Designing a minibinder against a CHC2 zinc finger protein

The surface this binder covers lies mostly near the N-terminus of its target, a CHC2 zinc finger domain-containing protein from Eubacterium callanderi. It takes in a helix, the loop that follows, the start of the next helix and a loop from further along the chain. All structures and outcomes here are computed, and none comes from a binding measurement.

Target sequence: MTTKEKADLIKASLTMRELLGMYGLARNSRHNRIPCPIHDGKDRNFSFTDFGFKCFVCGAEGGLVHFVELYRGLSFEAALEEINGRFRLWEDYPELESVESSRNQHKKDS

Starting binder, 83 residues: SNRELRRLFREAARLAKGPKAEELEALFERALERIRSPVQQRIIELFAEREIRLFERNGAGNPADVDEFRSRMFDFLQERLQQ

Folding the sequences together gives this model.
């Protein structure tokens, strides 16, 4: 699978709350506001929607994958693999990997 | 195989009853016919599963929420069909 396809799977399947949950963040937060995990703030200045975030103090903002890049200090590609390590989005579909590599080979897999 | 995609589209159609539902259902049929890539089918499956989950979390039945659900499904699929 290409890097773009992996990112598309993540953006199609997860919300920010689910993503933050992999790090134990935002479990019972009302109004989708938490202390910013990027700059370790004390006040609830990190705001998120289902699809993105913004901190009104440090200015960190972006989507699901970018949060992991900032929070973990990872490259874009490493962030994709860390997310997949928790959510297993493409490891349960080996045909997705082989179809891209096999130049349109069509298979039915379990 | 597009069996799971058909199942998800049937569930989405059930939830999206109302004005313009027929346009969405026609788009579903077109997507089933034209989108043959297993990767693209899986992306659409994950999108549909999440949208159904979010719609049901919000207490389905509010007409504005139904309209939003229908619009998000339509726009997503139309974009995928344009490649």

The binder meets this surface with its third and fourth helices. Along the third, Val39, Arg42, Ile43 and Leu46 lie against the target's first helix, and Arg50 hydrogen bonds to the backbone where that helix ends. Binder Arg53 and Arg57 form salt bridges with target Glu18 and Asp50. From the fourth helix, Arg72 rests on target Phe51 and Arg80 pairs with target Asp8. Every change below is made in the binder, on the best design so far, called the current lead.

The first design changes Leu46 to Thr, Phe47 to Glu and Arg72 to Glu. Leu46 rests on target Leu9 and Ser13, Phe47 grazes target Ala12, and Arg72 lies on target Phe51. When these changes are modeled, the complex is greatly destabilized. The binder has no reliable placement, so new contacts cannot be read. Adding acids opposite a surface that is already acidic may contribute, but the changes cannot be judged separately.

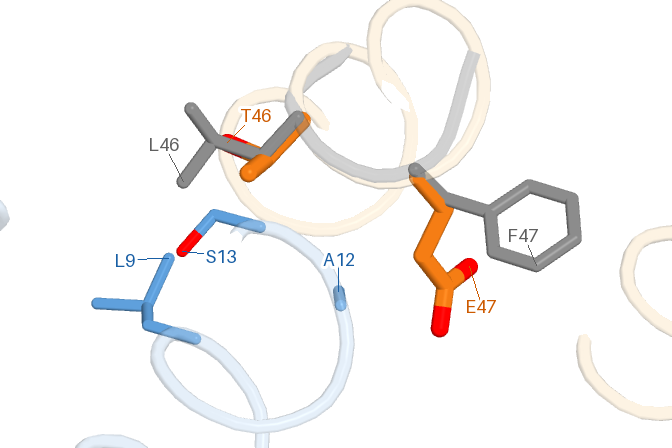
Leu46 to Thr and Phe47 to Glu, overlaid on the earlier pose near target Leu9, Ala12 and Ser13, with old side chains in gray, new ones in orange and target residues in blue. Throughout, dashed lines are the polar contacts of just the one model drawn; some don't hold up in repeat predictions, and the text doesn't count them.

The next design changes Ile43 to Trp, Leu54 to Asn and Arg72 to Tyr. The original residues lie against target Asp8 and Leu9, target Thr15, and target Phe51, respectively. This combination within the binding region is predicted to strongly disfavor binding. No dependable pose emerges. Tryptophan may be too bulky to sit against the target helix, while asparagine gives up a nonpolar contact.

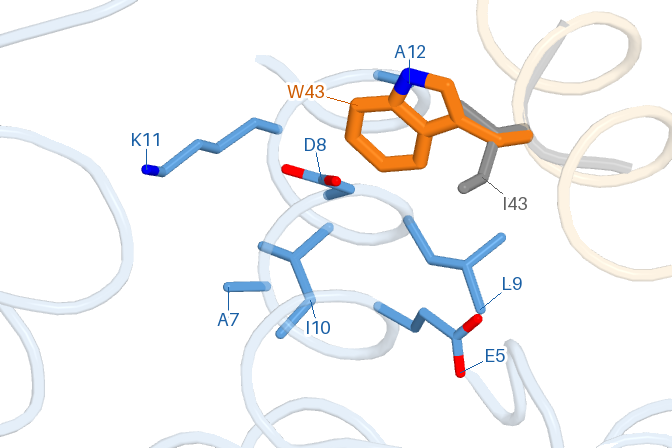
Ile43 to Trp, overlaid on the earlier pose among target residues including Asp8, Leu9 and Ala12.

Another design changes Val39 to Glu, Arg42 to Lys and Leu54 to Met. Val39 touches target Glu5, Arg42 leans on target Leu9 and Tyr93, and Leu54 meets target Thr15. Given these changes, the model expects binding that is much diminished, and it cannot place the binder with confidence. Repulsion between the new glutamate and target Glu5 is a plausible cause, though the other changes may share the blame.

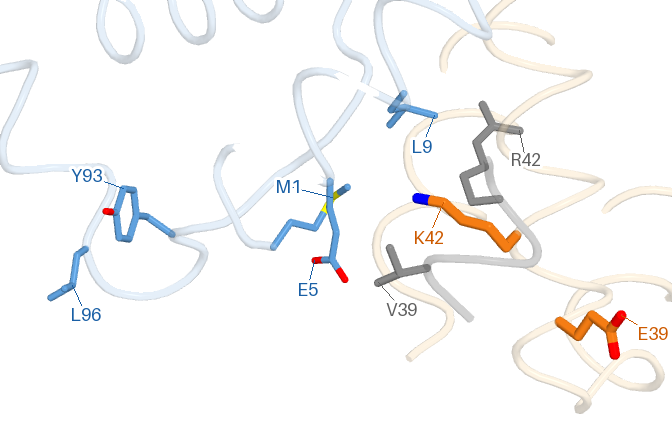
Arg42 to Lys and Val39 to Glu, with target Met1, Glu5, Leu9 and Tyr93.

Next come Gln40 to Val, Leu46 to Pro and Arg53 to Lys. Gln40 only brushes target Glu5, Leu46 contacts target Leu9 and Ser13, and Arg53 pairs with target Glu18. Should the binder carry these changes, its predicted affinity will fall steeply. The pose becomes uncertain. Proline is the natural suspect, since it cannot donate a backbone hydrogen bond and tends to kink a helix, but it is not tested alone.

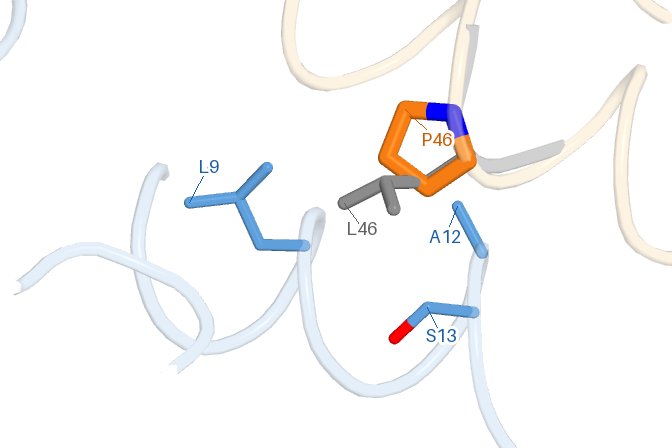
Leu46 to Pro, overlaid on the earlier pose beside target Leu9, Ala12 and Ser13.

The following design changes Phe47 to Trp, Arg53 to Tyr and Arg57 to Lys. Phe47 has a faint contact with target Ala12, and the arginines form the salt bridges to target Glu18 and Asp50. With these changes, the binder's modeled hold on the target loosens, and no clear pose is found. Tyrosine has no positive charge to offer Glu18, which could account for part of the loss.

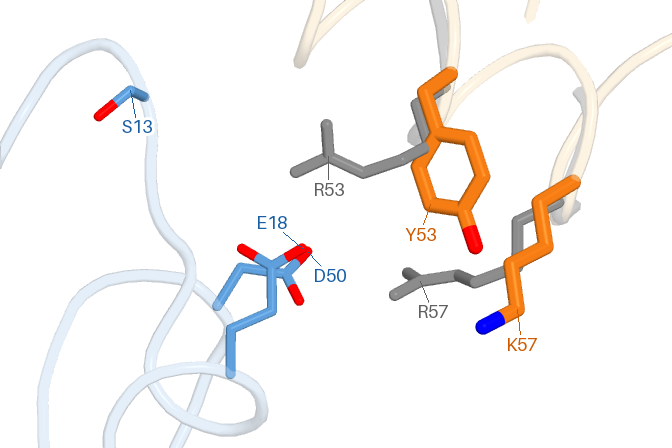
Arg53 to Tyr and Arg57 to Lys, overlaid on the earlier pose with target Ser13, Glu18 and Asp50.

A single change, Arg57 to Glu, replaces the partner of target Asp50. In this variant, the predicted bond with the target is weaker than in the current lead. The binder again lacks a trustworthy placement. Here the loss can be assigned to one position, and the likely reason is that an attraction has become a repulsion between acids.

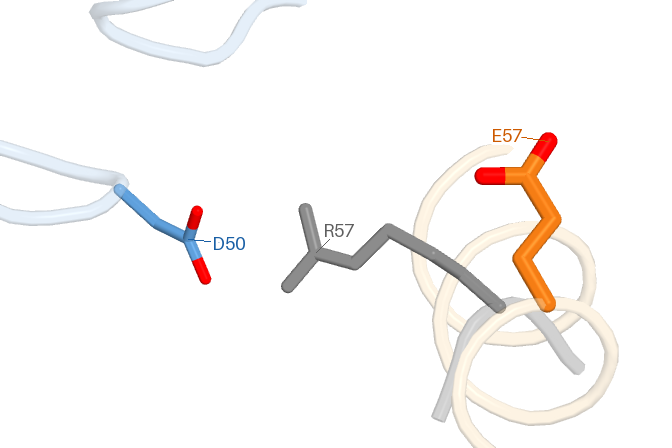
Arg57 to Glu, overlaid on the earlier pose opposite target Asp50.

Arg50 to Glu is also tried alone. The arginine hydrogen bonds to the backbone of target Lys11, Ala12 and Leu14, and lies against target Ala12, Ser13, Thr15 and Phe51. When this change is modeled, the complex is destabilized and its arrangement is left in doubt. The C-terminal end of a helix exposes carbonyl oxygens, which carry partial negative charge. A positive hydrogen bond donor can cap them, whereas glutamate is probably repelled.

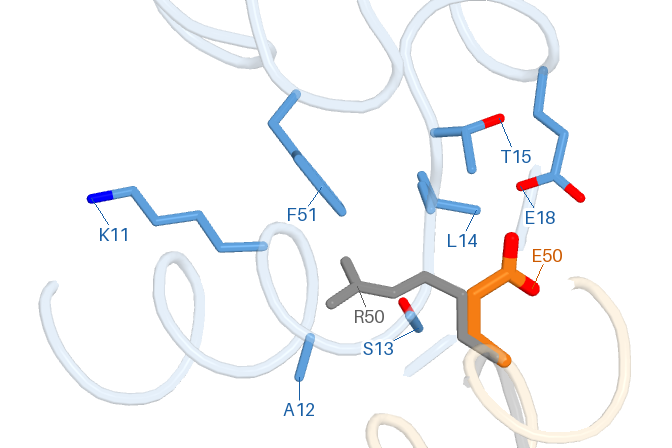
Arg50 to Glu, overlaid on the earlier pose by target Lys11 through Thr15, Glu18 and Phe51.

The next design changes Leu46 to Ala, at the position facing target Leu9 and Ser13. This change within the binding region is predicted to strongly favor binding. Alanine keeps the contact with Ser13 and loses the one with Leu9, so added contact at this position does not explain the gain. Perhaps its small side chain lets the helices settle together more comfortably, and alanine is also an excellent helix former. This design becomes the current lead, and Ala46 is carried forward.

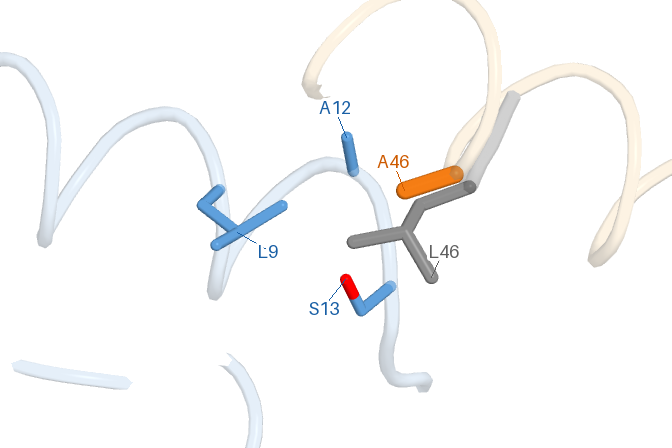
Leu46 to Ala, with target Leu9, Ala12 and Ser13.

On this background, Arg50 is changed to Ser. The arginine still bonds to the backbone of target Lys11, Ala12 and Leu14, and now nestles against target Ala12, Ser13, Leu14 and Phe51. Given serine here, the model expects binding that is greatly diminished. Only a glancing contact with Ala12 remains. Serine can donate a hydrogen bond, but it is uncharged and apparently too short to reach the target backbone.

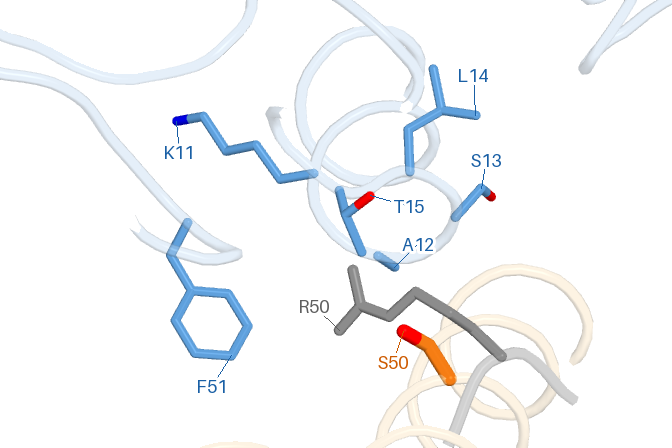
Arg50 to Ser, with target Lys11 through Thr15 and Phe51.

Another design combines Ile43 to Val, Ala46 to Phe and Arg53 to Gln. Ile43 covers target Asp8 and Leu9, Ala46 touches target Ser13, and Arg53 pairs with target Glu18. Should the binder carry this set, its computed affinity will drop sharply. No convincing pose is obtained. A large ring at position 46 may hold the helices apart, though the smaller valine and the missing positive charge could also matter.

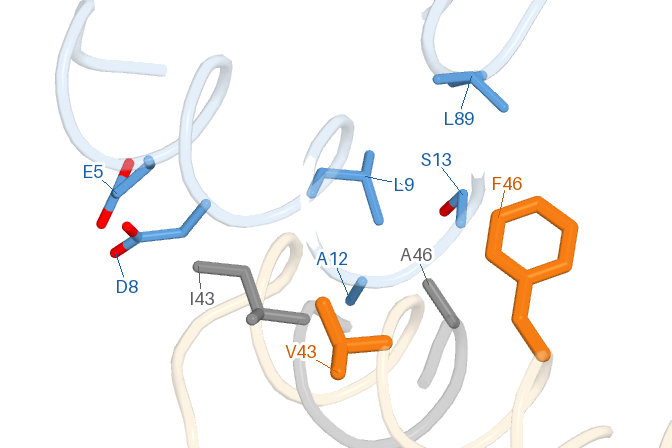
Ile43 to Val and Ala46 to Phe, with target residues including Asp8, Leu9, Ala12 and Ser13.

Then come Arg42 to Tyr, Arg72 to Leu and Arg80 to Ala. In the current lead, Arg42 just grazes target Leu9, Arg72 rests on target Phe51, and Arg80 forms a salt bridge with target Asp8. With these changes, the binder's predicted hold loosens considerably. Tyr42 meets target Tyr93 and Leu72 keeps the Phe51 contact, but Ala80 only skims target Lys4 and Asp8.

The binder also shifts. Its Phe76 now touches target Lys11, and its Glu79 forms a salt bridge with that lysine and a backbone hydrogen bond with target Lys4. Meanwhile, binder Ala46, Arg50 and Arg53 lose contact with target Ser13, Leu14 and Glu18, respectively. The gains on the fourth helix seem not to repay the lost salt bridges and the disturbed seating of the third.

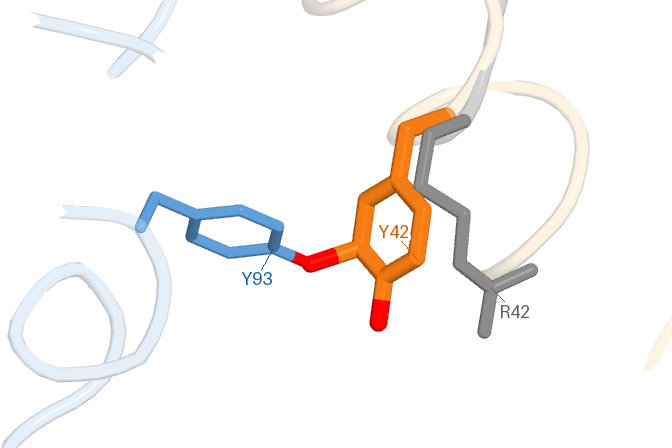
Arg42 to Tyr beside target Tyr93, with the old binder overlaid on the new pose.

The next design changes Ala26 to Arg, Val39 to Ile and Arg50 to Lys. Ala26, on the second helix, has no lasting target contact. Val39 touches target Met1 and Glu5, and Arg50 caps the end of the target helix. In this variant, the predicted bond with the target is stronger than in the current lead.

Arg26 makes no lasting contact either, and Ile39 keeps valine's partners. Lys50 hydrogen bonds to the backbone of target Lys11 and Leu14 and lies along target Ala12, Leu14 and Thr15. The salt bridge from binder Arg57 to target Asp50, absent in the preceding lead, returns. Lysine evidently has the reach and charge to serve as the cap, but no single change can be credited with the gain. All three are carried forward in the new current lead.

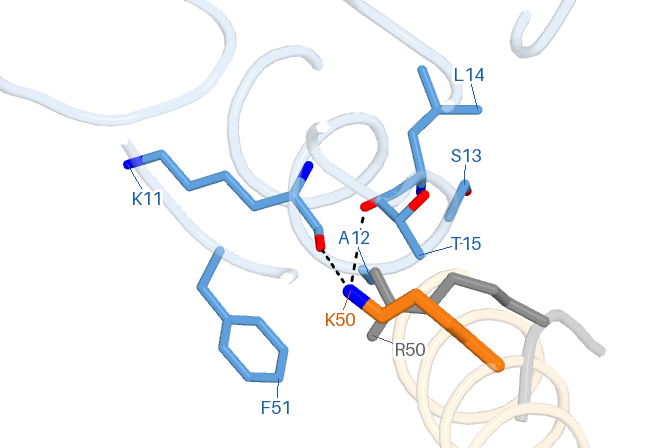
Arg50 to Lys, with target Lys11 through Thr15 and Phe51.

Lys50 to Ala follows, at the residue now bonded to the backbone of target Lys11 and Leu14. When this change is modeled, the complex is severely destabilized, and the binder has no well-defined position. A methyl group cannot donate hydrogen bonds. Taken with glutamate and serine, this suggests that the site needs a long, positively charged donor.

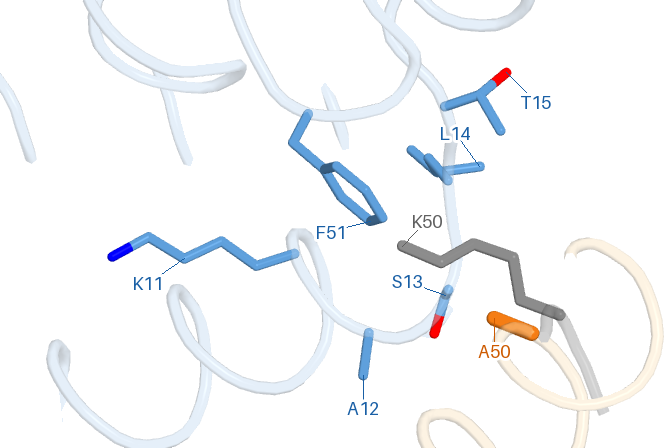
Lys50 to Ala, with target Lys11 through Thr15 and Phe51.

The next design changes Arg42 to Trp, where the arginine makes only light contact with target Leu9. This change within the binding region is expected to disfavor binding heavily. Yet tryptophan settles against target Asp92 and Tyr93, and binder Ile39 gains a contact with Tyr93 too. These contacts do not explain the loss. Giving up a positive charge near an acidic surface is one possibility.

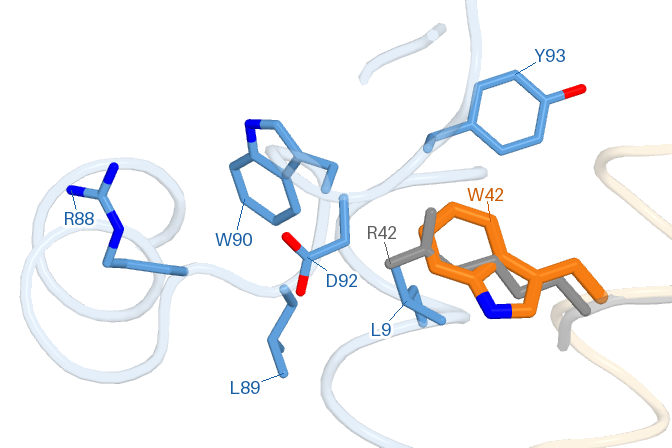
Arg42 to Trp, with target residues including Leu9, Asp92 and Tyr93.

Ile43 to Tyr alters the residue lying over target Asp8 and Leu9. Given this change, the model expects binding that is far poorer, and it finds no reliable pose. The ring is probably too large for the space between the helices. Since the designs containing tryptophan or valine here also lost ground, albeit with other changes, the site may be particular about shape.

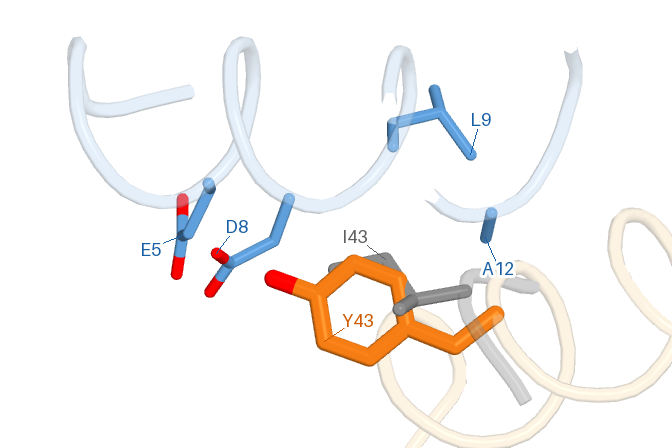
Ile43 to Tyr, with target Glu5, Asp8, Leu9 and Ala12.

Phe47 to Tyr adds a hydroxyl to a ring that scarcely reaches target Ala12. Should the binder carry this change, its predicted affinity will hold about steady. Tyrosine makes fuller contact with Ala12, but this seems to add little. The current lead keeps Phe47.

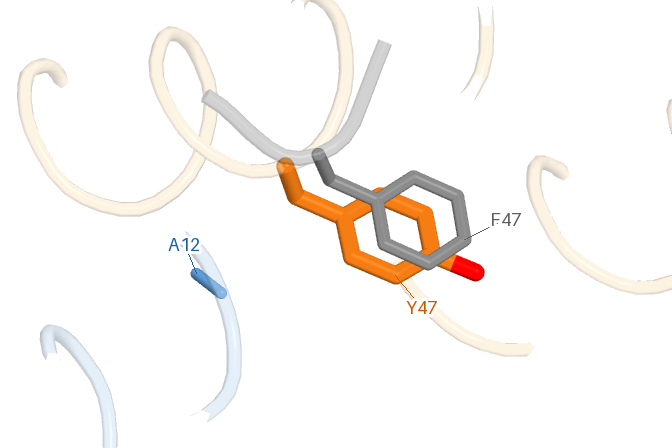
Phe47 to Tyr, beside target Ala12.

The best design overall therefore carries Ala26 to Arg, Val39 to Ile, Leu46 to Ala and Arg50 to Lys. It is predicted to bind much better than the starting design, and its interface is modeled with confidence.

Its sequence: SNRELRRLFREAARLAKGPKAEELERLFERALERIRSPIQQRIIEAFAEKEIRLFERNGAGNPADVDEFRSRMFDFLQERLQQ

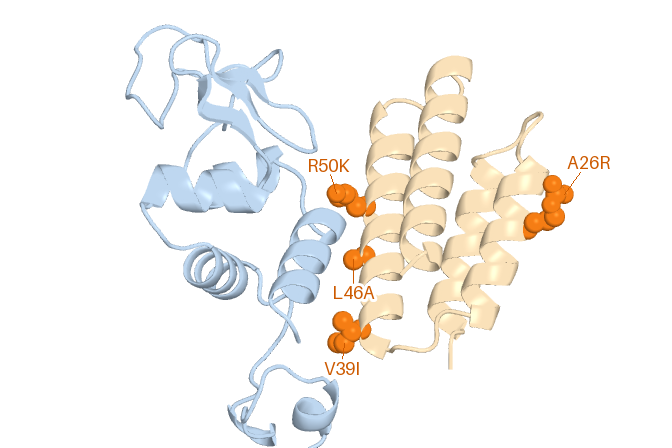
The whole final complex, with the target in pale blue, the binder in pale orange and the side chains that differ from the start as orange spheres.

For this target, the predictions favor a binder helix that lies close against the target's first helix and caps its end. The clearest preferences are a small alanine at binder position 46, facing target Ala12 and Ser13, and a long, positive lysine or arginine at 50, bonded to the backbone of target Lys11 and Leu14. The favored design also has branched nonpolar residues along this face: Ile39 on target Met1 and Glu5, Ile43 on target Asp8 and Leu9, and Leu54 on target Thr15 and Asp50.

Around this core, the predictions favor positive side chains opposite the target's acids. Binder Arg53 pairs with target Glu18, Arg57 with target Asp50, and Arg80 with target Asp8, despite the like charge of target Lys4 nearby. Binder Arg72 covers target Phe51. Of these arginines, only Arg57 is tested alone, so the case for the others is less firm. Binder position 47 accepts phenylalanine or tyrosine.

The predictions argue against glutamate at binder positions 50 and 57, short side chains at 50, and large aromatic rings at 42 and 43. Bulk or proline at 46 and an acid at 39 are also suspect, though the evidence there rests largely on combined changes.